Designing a nanobody against a DUF4160 domain-containing protein

The target, a DUF4160 domain-containing protein from Pseudomonadota: MVIVYREYGLSVAIFLNDHEPPHVHVFGDRHAKIGLAGADGRPYLISHYKMKRNDVRRAIAIVNEHQIFLLAKWRDFHG

The starting nanobody: QVQLAESGGGLVQAGGSLRLSCAASGRLDDDYYMGWFRQAPGKERDFVAGIYLPDGSTYYADSVKGRFTITRDNYKNTLYLQMDSLKPEDTAVYYCKGERVPGIFRDSFTVWGQGTLVTVSS

Predicted structure:
Amino acid sequence: MVIVYREYGLSVAIFLNDHEPPHVHVFGDRHAKIGLAGADGRPYLISHYKMKRNDVRRAIAIVNEHQIFLLAKWRDFHG
Amino acid sequence: QVQLAESGGGLVQAGGSLRLSCAASGRLDDDYYMGWFRQAPGKERDFVAGIYLPDGSTYYADSVKGRFTITRDNYKNTLYLQMDSLKPEDTAVYYCKGERVPGIFRDSFTVWGQGTLVTVSS
């Protein structure tokens, strides 16, 4: 995996051998998987493992704030 | 610090075209991502299109792919969104956004314009 962004104790990572749809993994004390752009163009929660509600909200907010950057990084790694 | 100002919104018939402009005040470094977002009444702000300024790579939401084109003019420091084959569901306030790529130092930030209204009538 490649960590592409960090903020407020959360790390945003892209896994090099992942598949469509475009998504990132957010690590804090726990882990969440977030789709970068749904059918309506918004980030969406795919799954999480025991992540606190506030950390899930913060993870989605981070992805939304840096959405263009994260989409570009996904394409850099997965073509 | 960069400031963004959108223009070019208005009323247009379905099937028509509009071109939005986003003028940037200040230098757009080679580490900027720029894009267009839109917000329909009562909804959240959704991604429309983006561009990585150094290499010109472009990204589109599925709902606009093939109809919208994002471009830039480096001499005018301006980002454009050409919107063709417009539909009533494209009605929204359109916002220009800049995102600075994180560097060696922690200098990431985002900037938004004030928005421009696009209304597509049936």

The target site combines a helical stretch from Asn64 to Asp76, a strand carrying Val4, Tyr5 and Arg6, and a loop from Asp40 to Arg42. Numbering runs sequentially along each chain, without an antibody scheme. All structures and outcomes here are computed predictions, and none comes from an experiment. Each variant is built on the current lead and compared with it, beginning with the starting nanobody, which cannot be placed reliably on the target.

What does Gly50→Ile do in the binder's CDR2, where the glycine has no dependable contacts to go by?

Prediction: Binding is expected to be weaker, and the mutation is dropped. A bulky, branched side chain now stands where there was none, but the binder's placement remains uncertain, so contacts cannot explain the loss.

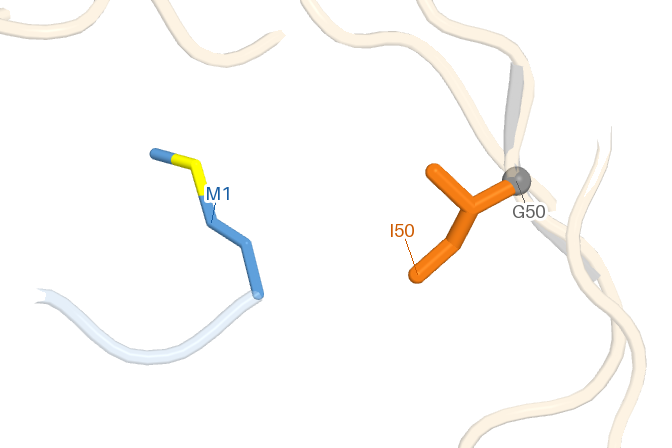
Gly50→Ile near target Met1, with the old binder laid onto the new pose, the old residue in gray, the new in orange and the target's in blue. Here and below, any dashes link polar atoms that lie close in one sampled model; only those that persist from model to model count as bonds in the text.

What about reversing a charge in CDR3 with Glu99→Lys, when the glutamate's partners are likewise unknown?

Prediction: Predicted binding is weaker, so Glu99 stays. The position may disfavor a positive charge, though without a trustworthy complex that is only a guess.

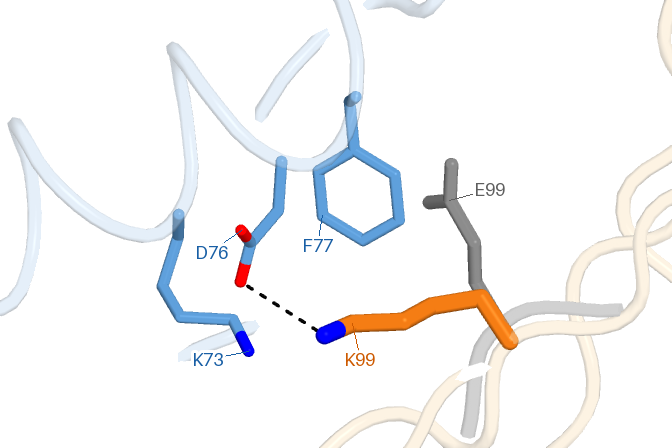
Glu99→Lys with target Lys73, Asp76 and Phe77, the old binder overlaid on the new pose.

How does the binder fare with both Gly35→Asn in CDR1 and Thr110→Asn in CDR3, neither old residue having an established partner?

Prediction: The pair gives weaker predicted binding and is set aside. No clear docking arrangement emerges, and the loss cannot be assigned to either mutation.

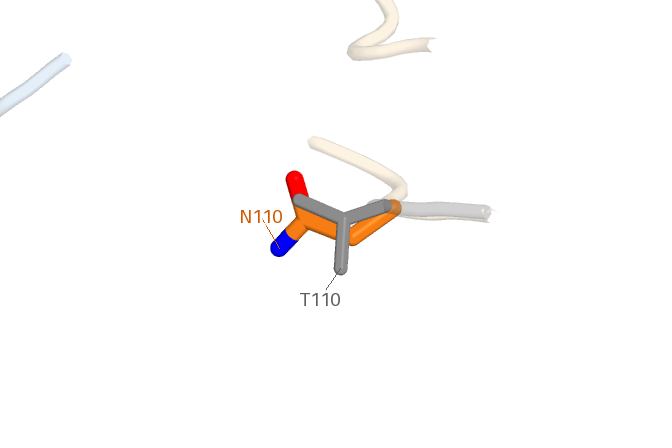
Thr110→Asn, the old binder overlaid on the new pose, with no target residue near enough to draw.

Suppose CDR3 becomes more hydrophobic through Glu99→Tyr and Pro102→Ile, at positions whose contacts are still undefined. What follows?

Prediction: Modelled binding is weaker, and the starting design remains the current lead. The placement is still doubtful, leaving open whether the lost charge, the lost proline or the added bulk matters.

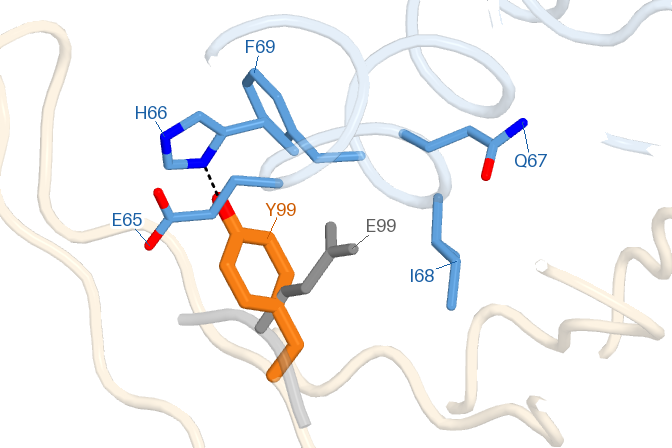
Glu99→Tyr with target Glu65, His66, Gln67, Ile68 and Phe69.

What happens when Tyr52→Lys in CDR2 trades an aromatic ring with no assignable contacts for a flexible, positive side chain?

Prediction: Predicted binding is far stronger, and this variant becomes the current lead. The binder now takes a definable position, with Lys52 forming a salt bridge to target Asp76. That pairing of opposite charges probably helps fix its orientation on the helical stretch.

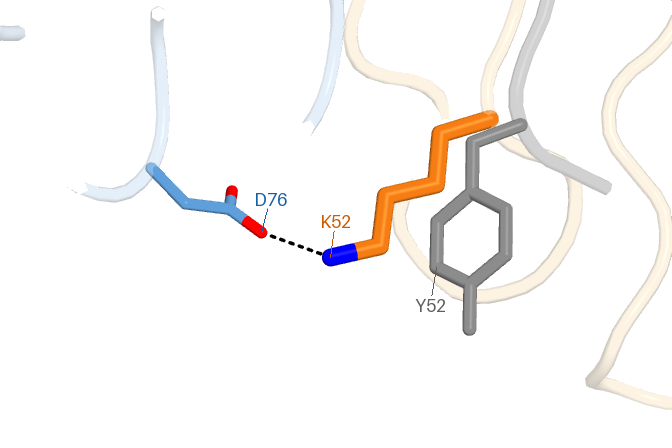
Tyr52→Lys with target Asp76.

In CDR3, Ser108 hydrogen-bonds to target Tyr5 and His66. What does Ser108→Leu do?

Prediction: It makes computed binding weaker, so the serine is kept. Leucine rests against the same residues, but its side chain cannot hydrogen-bond. Losing those polar interactions likely outweighs a salt bridge gained between binder Glu44 and target Arg42.

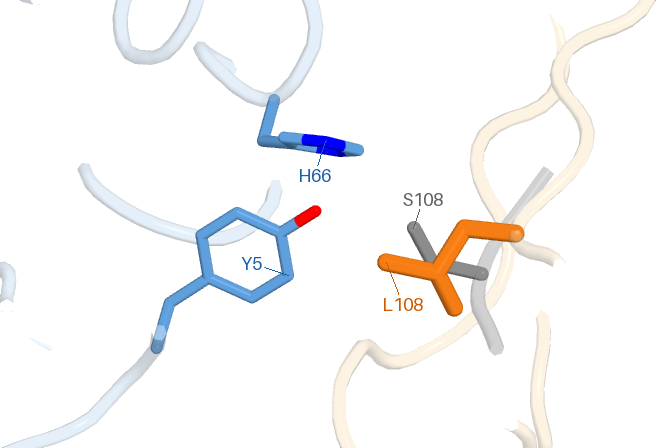
Ser108→Leu with target Tyr5 and His66.

Asp30 in CDR1 makes no lasting contact with the target. How does Asp30→Ser turn out?

Prediction: Binding is predicted to be stronger, and Ser30 joins Lys52 in the current lead. The serine makes no lasting contact either, so any explanation is indirect, perhaps a change in loop shape or the removal of a negative charge.

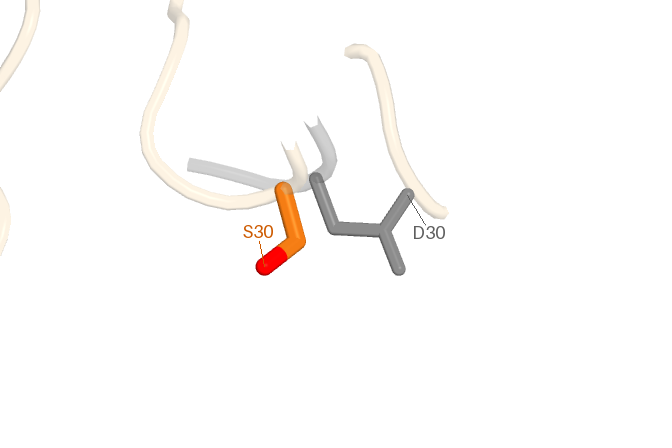
Asp30→Ser, with no target residue close enough to show.

What should we expect from Asp107→Pro in CDR3, where the aspartate has no consistent target partner?

Prediction: Much weaker predicted binding rules this variant out. Pro107 finds no consistent partner, although binder Pro102 now lies against target Tyr5 and Phe69. Proline restricts the backbone and lacks an amide hydrogen, so it may distort the loop beside Ser108.

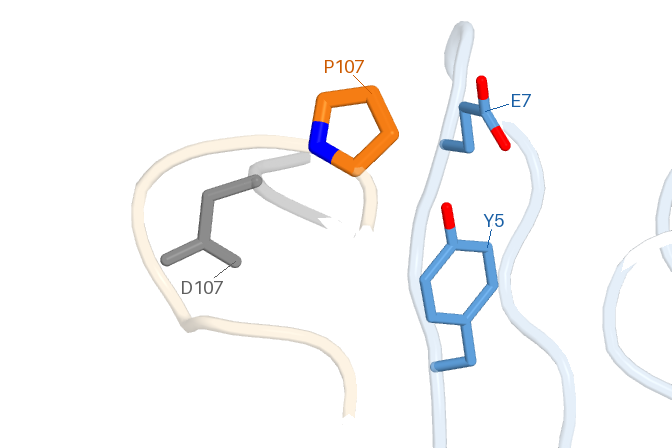
Asp107→Pro with target Tyr5 and Glu7.

Asp55 in CDR2 also lacks a regular target contact. What if Asp55→Asn removes its charge while keeping its shape?

Prediction: Modelled binding comes out weaker, and Asp55 is retained. The asparagine does not engage the target, but contacts shift elsewhere. Binder Thr58 gains a backbone hydrogen bond with target Arg75, and binder Tyr59 meets target Leu71. Binder Lys97 touches target Ile68 but loses its hydrogen bond to the target's Asn64 backbone, which may cost more than the gains return.

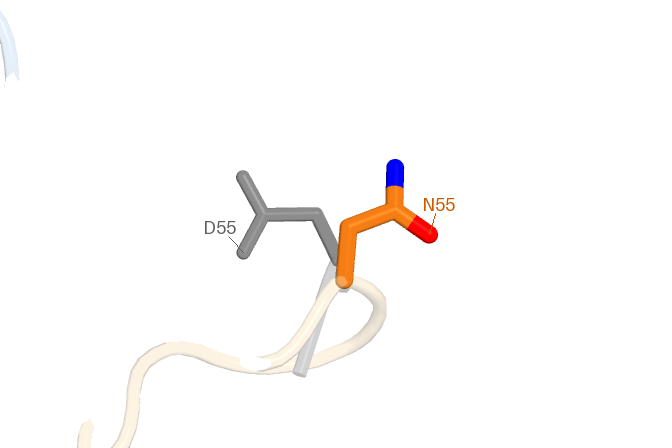
Asp55→Asn, with no target residue within drawing range.

What comes of enlarging a CDR1 ring with Tyr32→Trp, given that the tyrosine has no stable hold on the target?

Prediction: Predicted binding is essentially unchanged, and the current lead keeps Tyr32. Tryptophan gains no hold either, so its extra surface apparently goes unused.

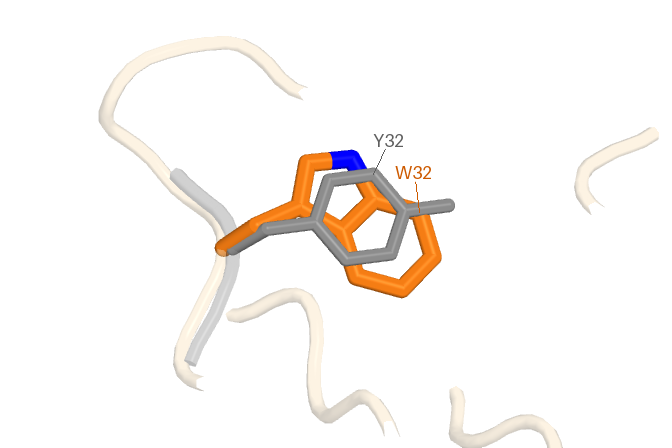
Tyr32→Trp, with no target residue near enough to appear.

What if Pro54→Gly in CDR2 accompanies Asp107→Pro in CDR3, replacing residues that do not steadily touch the target?

Prediction: Together they leave computed binding weaker, and neither is adopted. The new residues make no steady contacts. The loss is smaller than with Asp107→Pro alone, hinting that a more flexible CDR2 offsets some of the cost.

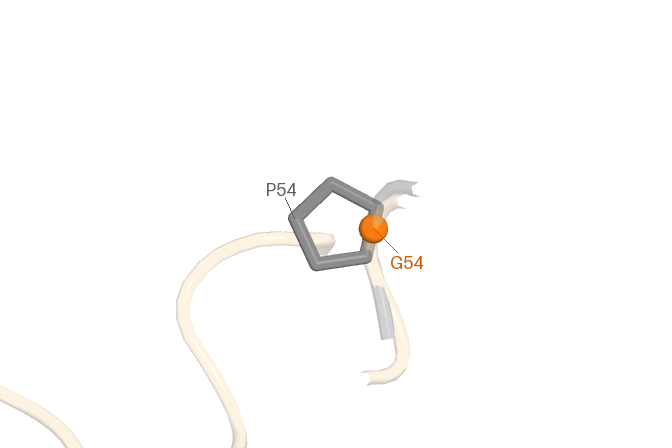
Pro54→Gly, with no target residue close enough to draw.

Back in CDR1, Asp31 has no persistent target partner. How does Asp31→Asn compare with the current lead?

Prediction: Expected binding is about the same, and the mutation is not taken up. Asn31 also lacks a partner. Binder Lys97 and Phe105 gain contact with target Ile68 and Arg6, respectively, while binder Phe47 leaves Ile68, and these shifts may cancel.

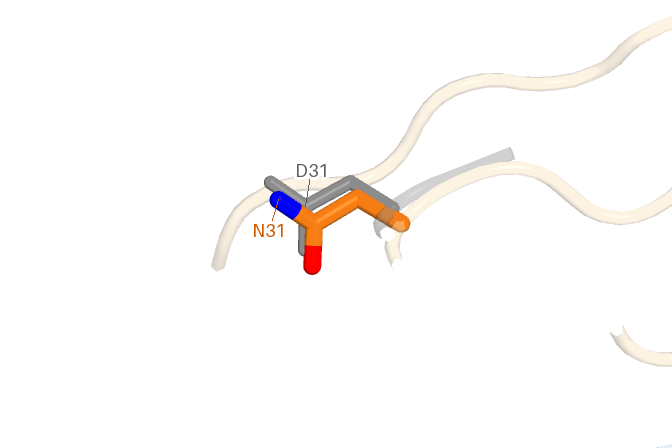
Asp31→Asn, with no target residue near enough to show.

And what of Asp31→Asn together with Pro102→Ser in CDR3, where neither old residue holds a steady target contact?

Prediction: This time predicted binding is stronger, and both mutations enter the current lead. Neither new residue engages the target, but binder Glu99 now packs against target Gln67, and binder Phe105 against target Tyr5 and Arg6, while binder Ser108 loses its hydrogen bond to Tyr5. Since Asp31→Asn alone changes little, Ser102 probably helps CDR3 settle, by itself or in concert with Asn31.

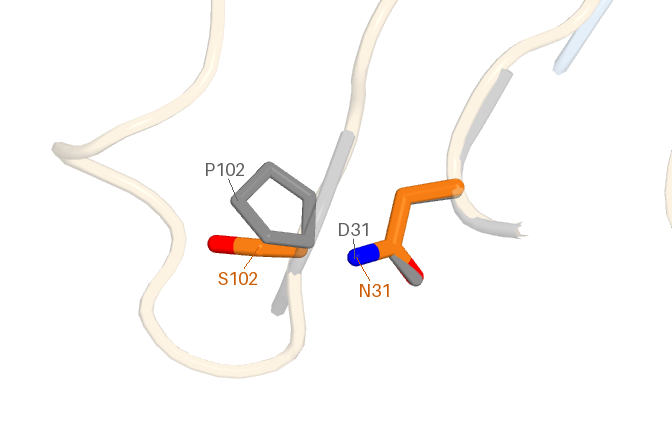
Asp31→Asn and Pro102→Ser, with no target residue within drawing range.

Binder Lys52 pairs with target Asp76, while binder Thr110 touches and hydrogen-bonds to target Glu65. What do Lys52→Arg and Thr110→Arg do together?

Prediction: Binding is modelled as far weaker, and both are discarded. Arg52 keeps the salt bridge, and Arg110 forms one with Glu65 in place of the hydrogen bond. However, Arg52 lies near target Lys73, and binder Lys65 approaches target Arg75. Repulsion between these positive charges may dominate, even though Ser108 regains its bond to target Tyr5. Neither mutation can be blamed alone.

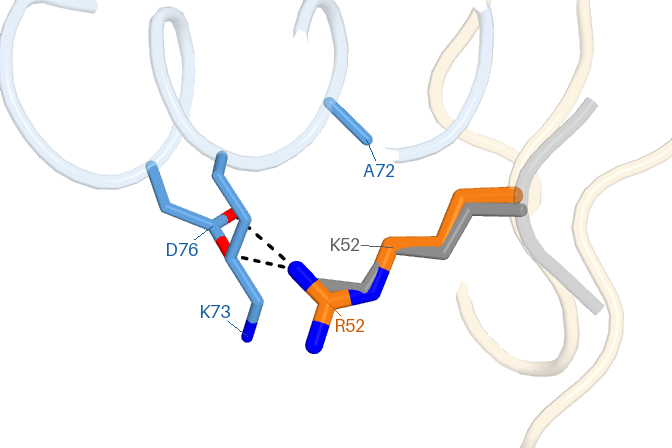
Lys52→Arg with target Ala72, Lys73 and Asp76.

What happens if Lys52→Tyr restores the original CDR2 residue in place of the lysine paired with target Asp76?

Prediction: Predicted binding is much weaker, so Lys52 stays. The tyrosine leans on target Ala72, and the salt bridge is gone. Binder Tyr59 gains target Leu71, but binder Glu99 and Phe105 lose their packing against target Gln67 and Tyr5, respectively. This supports the idea that the charge pair anchors the wider interface.

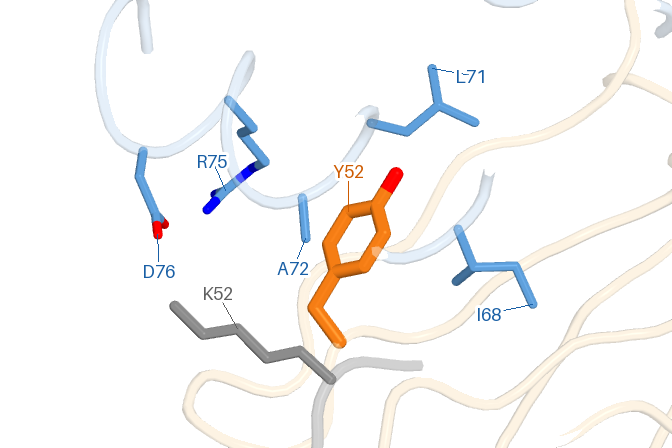
Lys52→Tyr with target Ile68, Leu71, Ala72, Arg75 and Asp76.

Gly50 in CDR2 only grazes target Ile68. How does Gly50→His fare?

Prediction: Computed binding is far weaker, and the glycine remains. Histidine presses against target Ile68 and Ala72, and binder Tyr59 and Lys97 pick up target Leu71 and Ile68. Yet binder Glu44, Phe47 and Tyr59 lose their packing against target Arg42, Ile68 and Ala72, respectively. The ring probably wedges the surfaces apart, and a shortage of room would also fit the earlier isoleucine result.

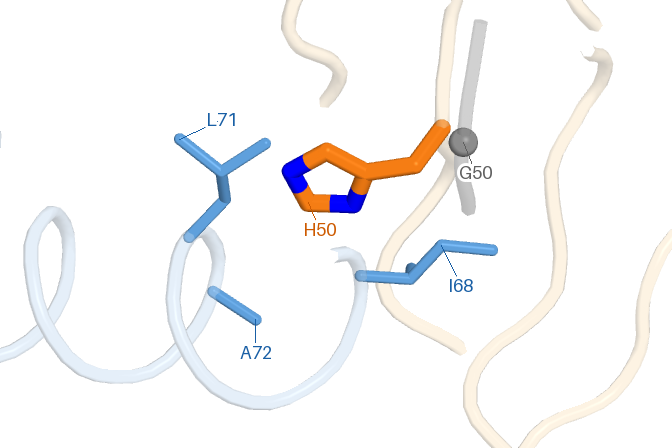
Gly50→His with target Ile68, Leu71 and Ala72.

The best design overall carries Asp30→Ser, Asp31→Asn, Tyr52→Lys and Pro102→Ser. Its predicted binding is far stronger than the starting nanobody's, and its interface is modelled with moderate confidence.

Its sequence: QVQLAESGGGLVQAGGSLRLSCAASGRLDSNYYMGWFRQAPGKERDFVAGIKLPDGSTYYADSVKGRFTITRDNYKNTLYLQMDSLKPEDTAVYYCKGERVSGIFRDSFTVWGQGTLVTVSS

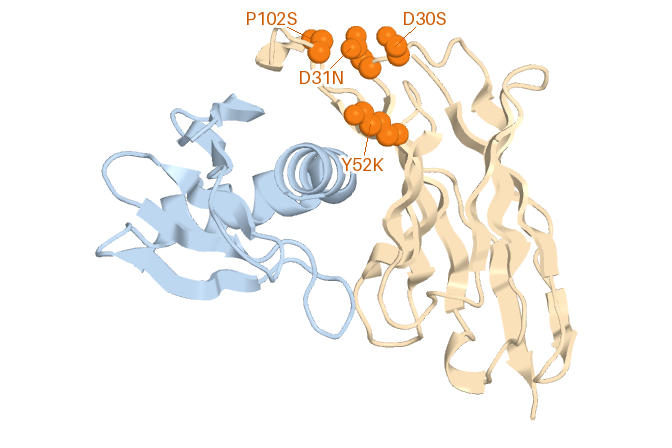
The whole final complex, with the target in pale blue, the binder in pale orange and the side chains that differ from the start as orange spheres.

What, then, does this target want? The predictions most clearly favor lysine at binder position 52, opposite target Asp76, and glycine at 50, leaving room beside target Ile68. Binder aromatics cover the helical face: Tyr33, Phe37 and Phe47 gather around target Ile68, while Tyr59 meets target Ala72 and Arg75. Acidic framework residues Glu44 and Asp46 meet target Arg42, though Asp46 also lies near the target's like-charged Asp40. These aromatic and acidic roles rest on modelled contacts alone.

In CDR3, the predictions favor keeping polar side chains such as Glu99, which hydrogen-bonds to the target backbone from Gln67 to Phe69, and the small Ser108 beside target Tyr5. Binder Lys97 bonds to the backbone of target Asn64 and Glu65, and binder Thr110 to Glu65, while the hydrophobic Val101 and Phe105 cover the target strand around Tyr5. Away from direct contact, Ser30 and the pairing of Asn31 with Ser102 are favored.

The predictions argue against bulk at binder position 50, tyrosine at 52, asparagine at 55, proline at 107 and leucine at 108. They also suggest caution with positive charges that crowd target Lys73 or Arg75, even when a new salt bridge comes with them.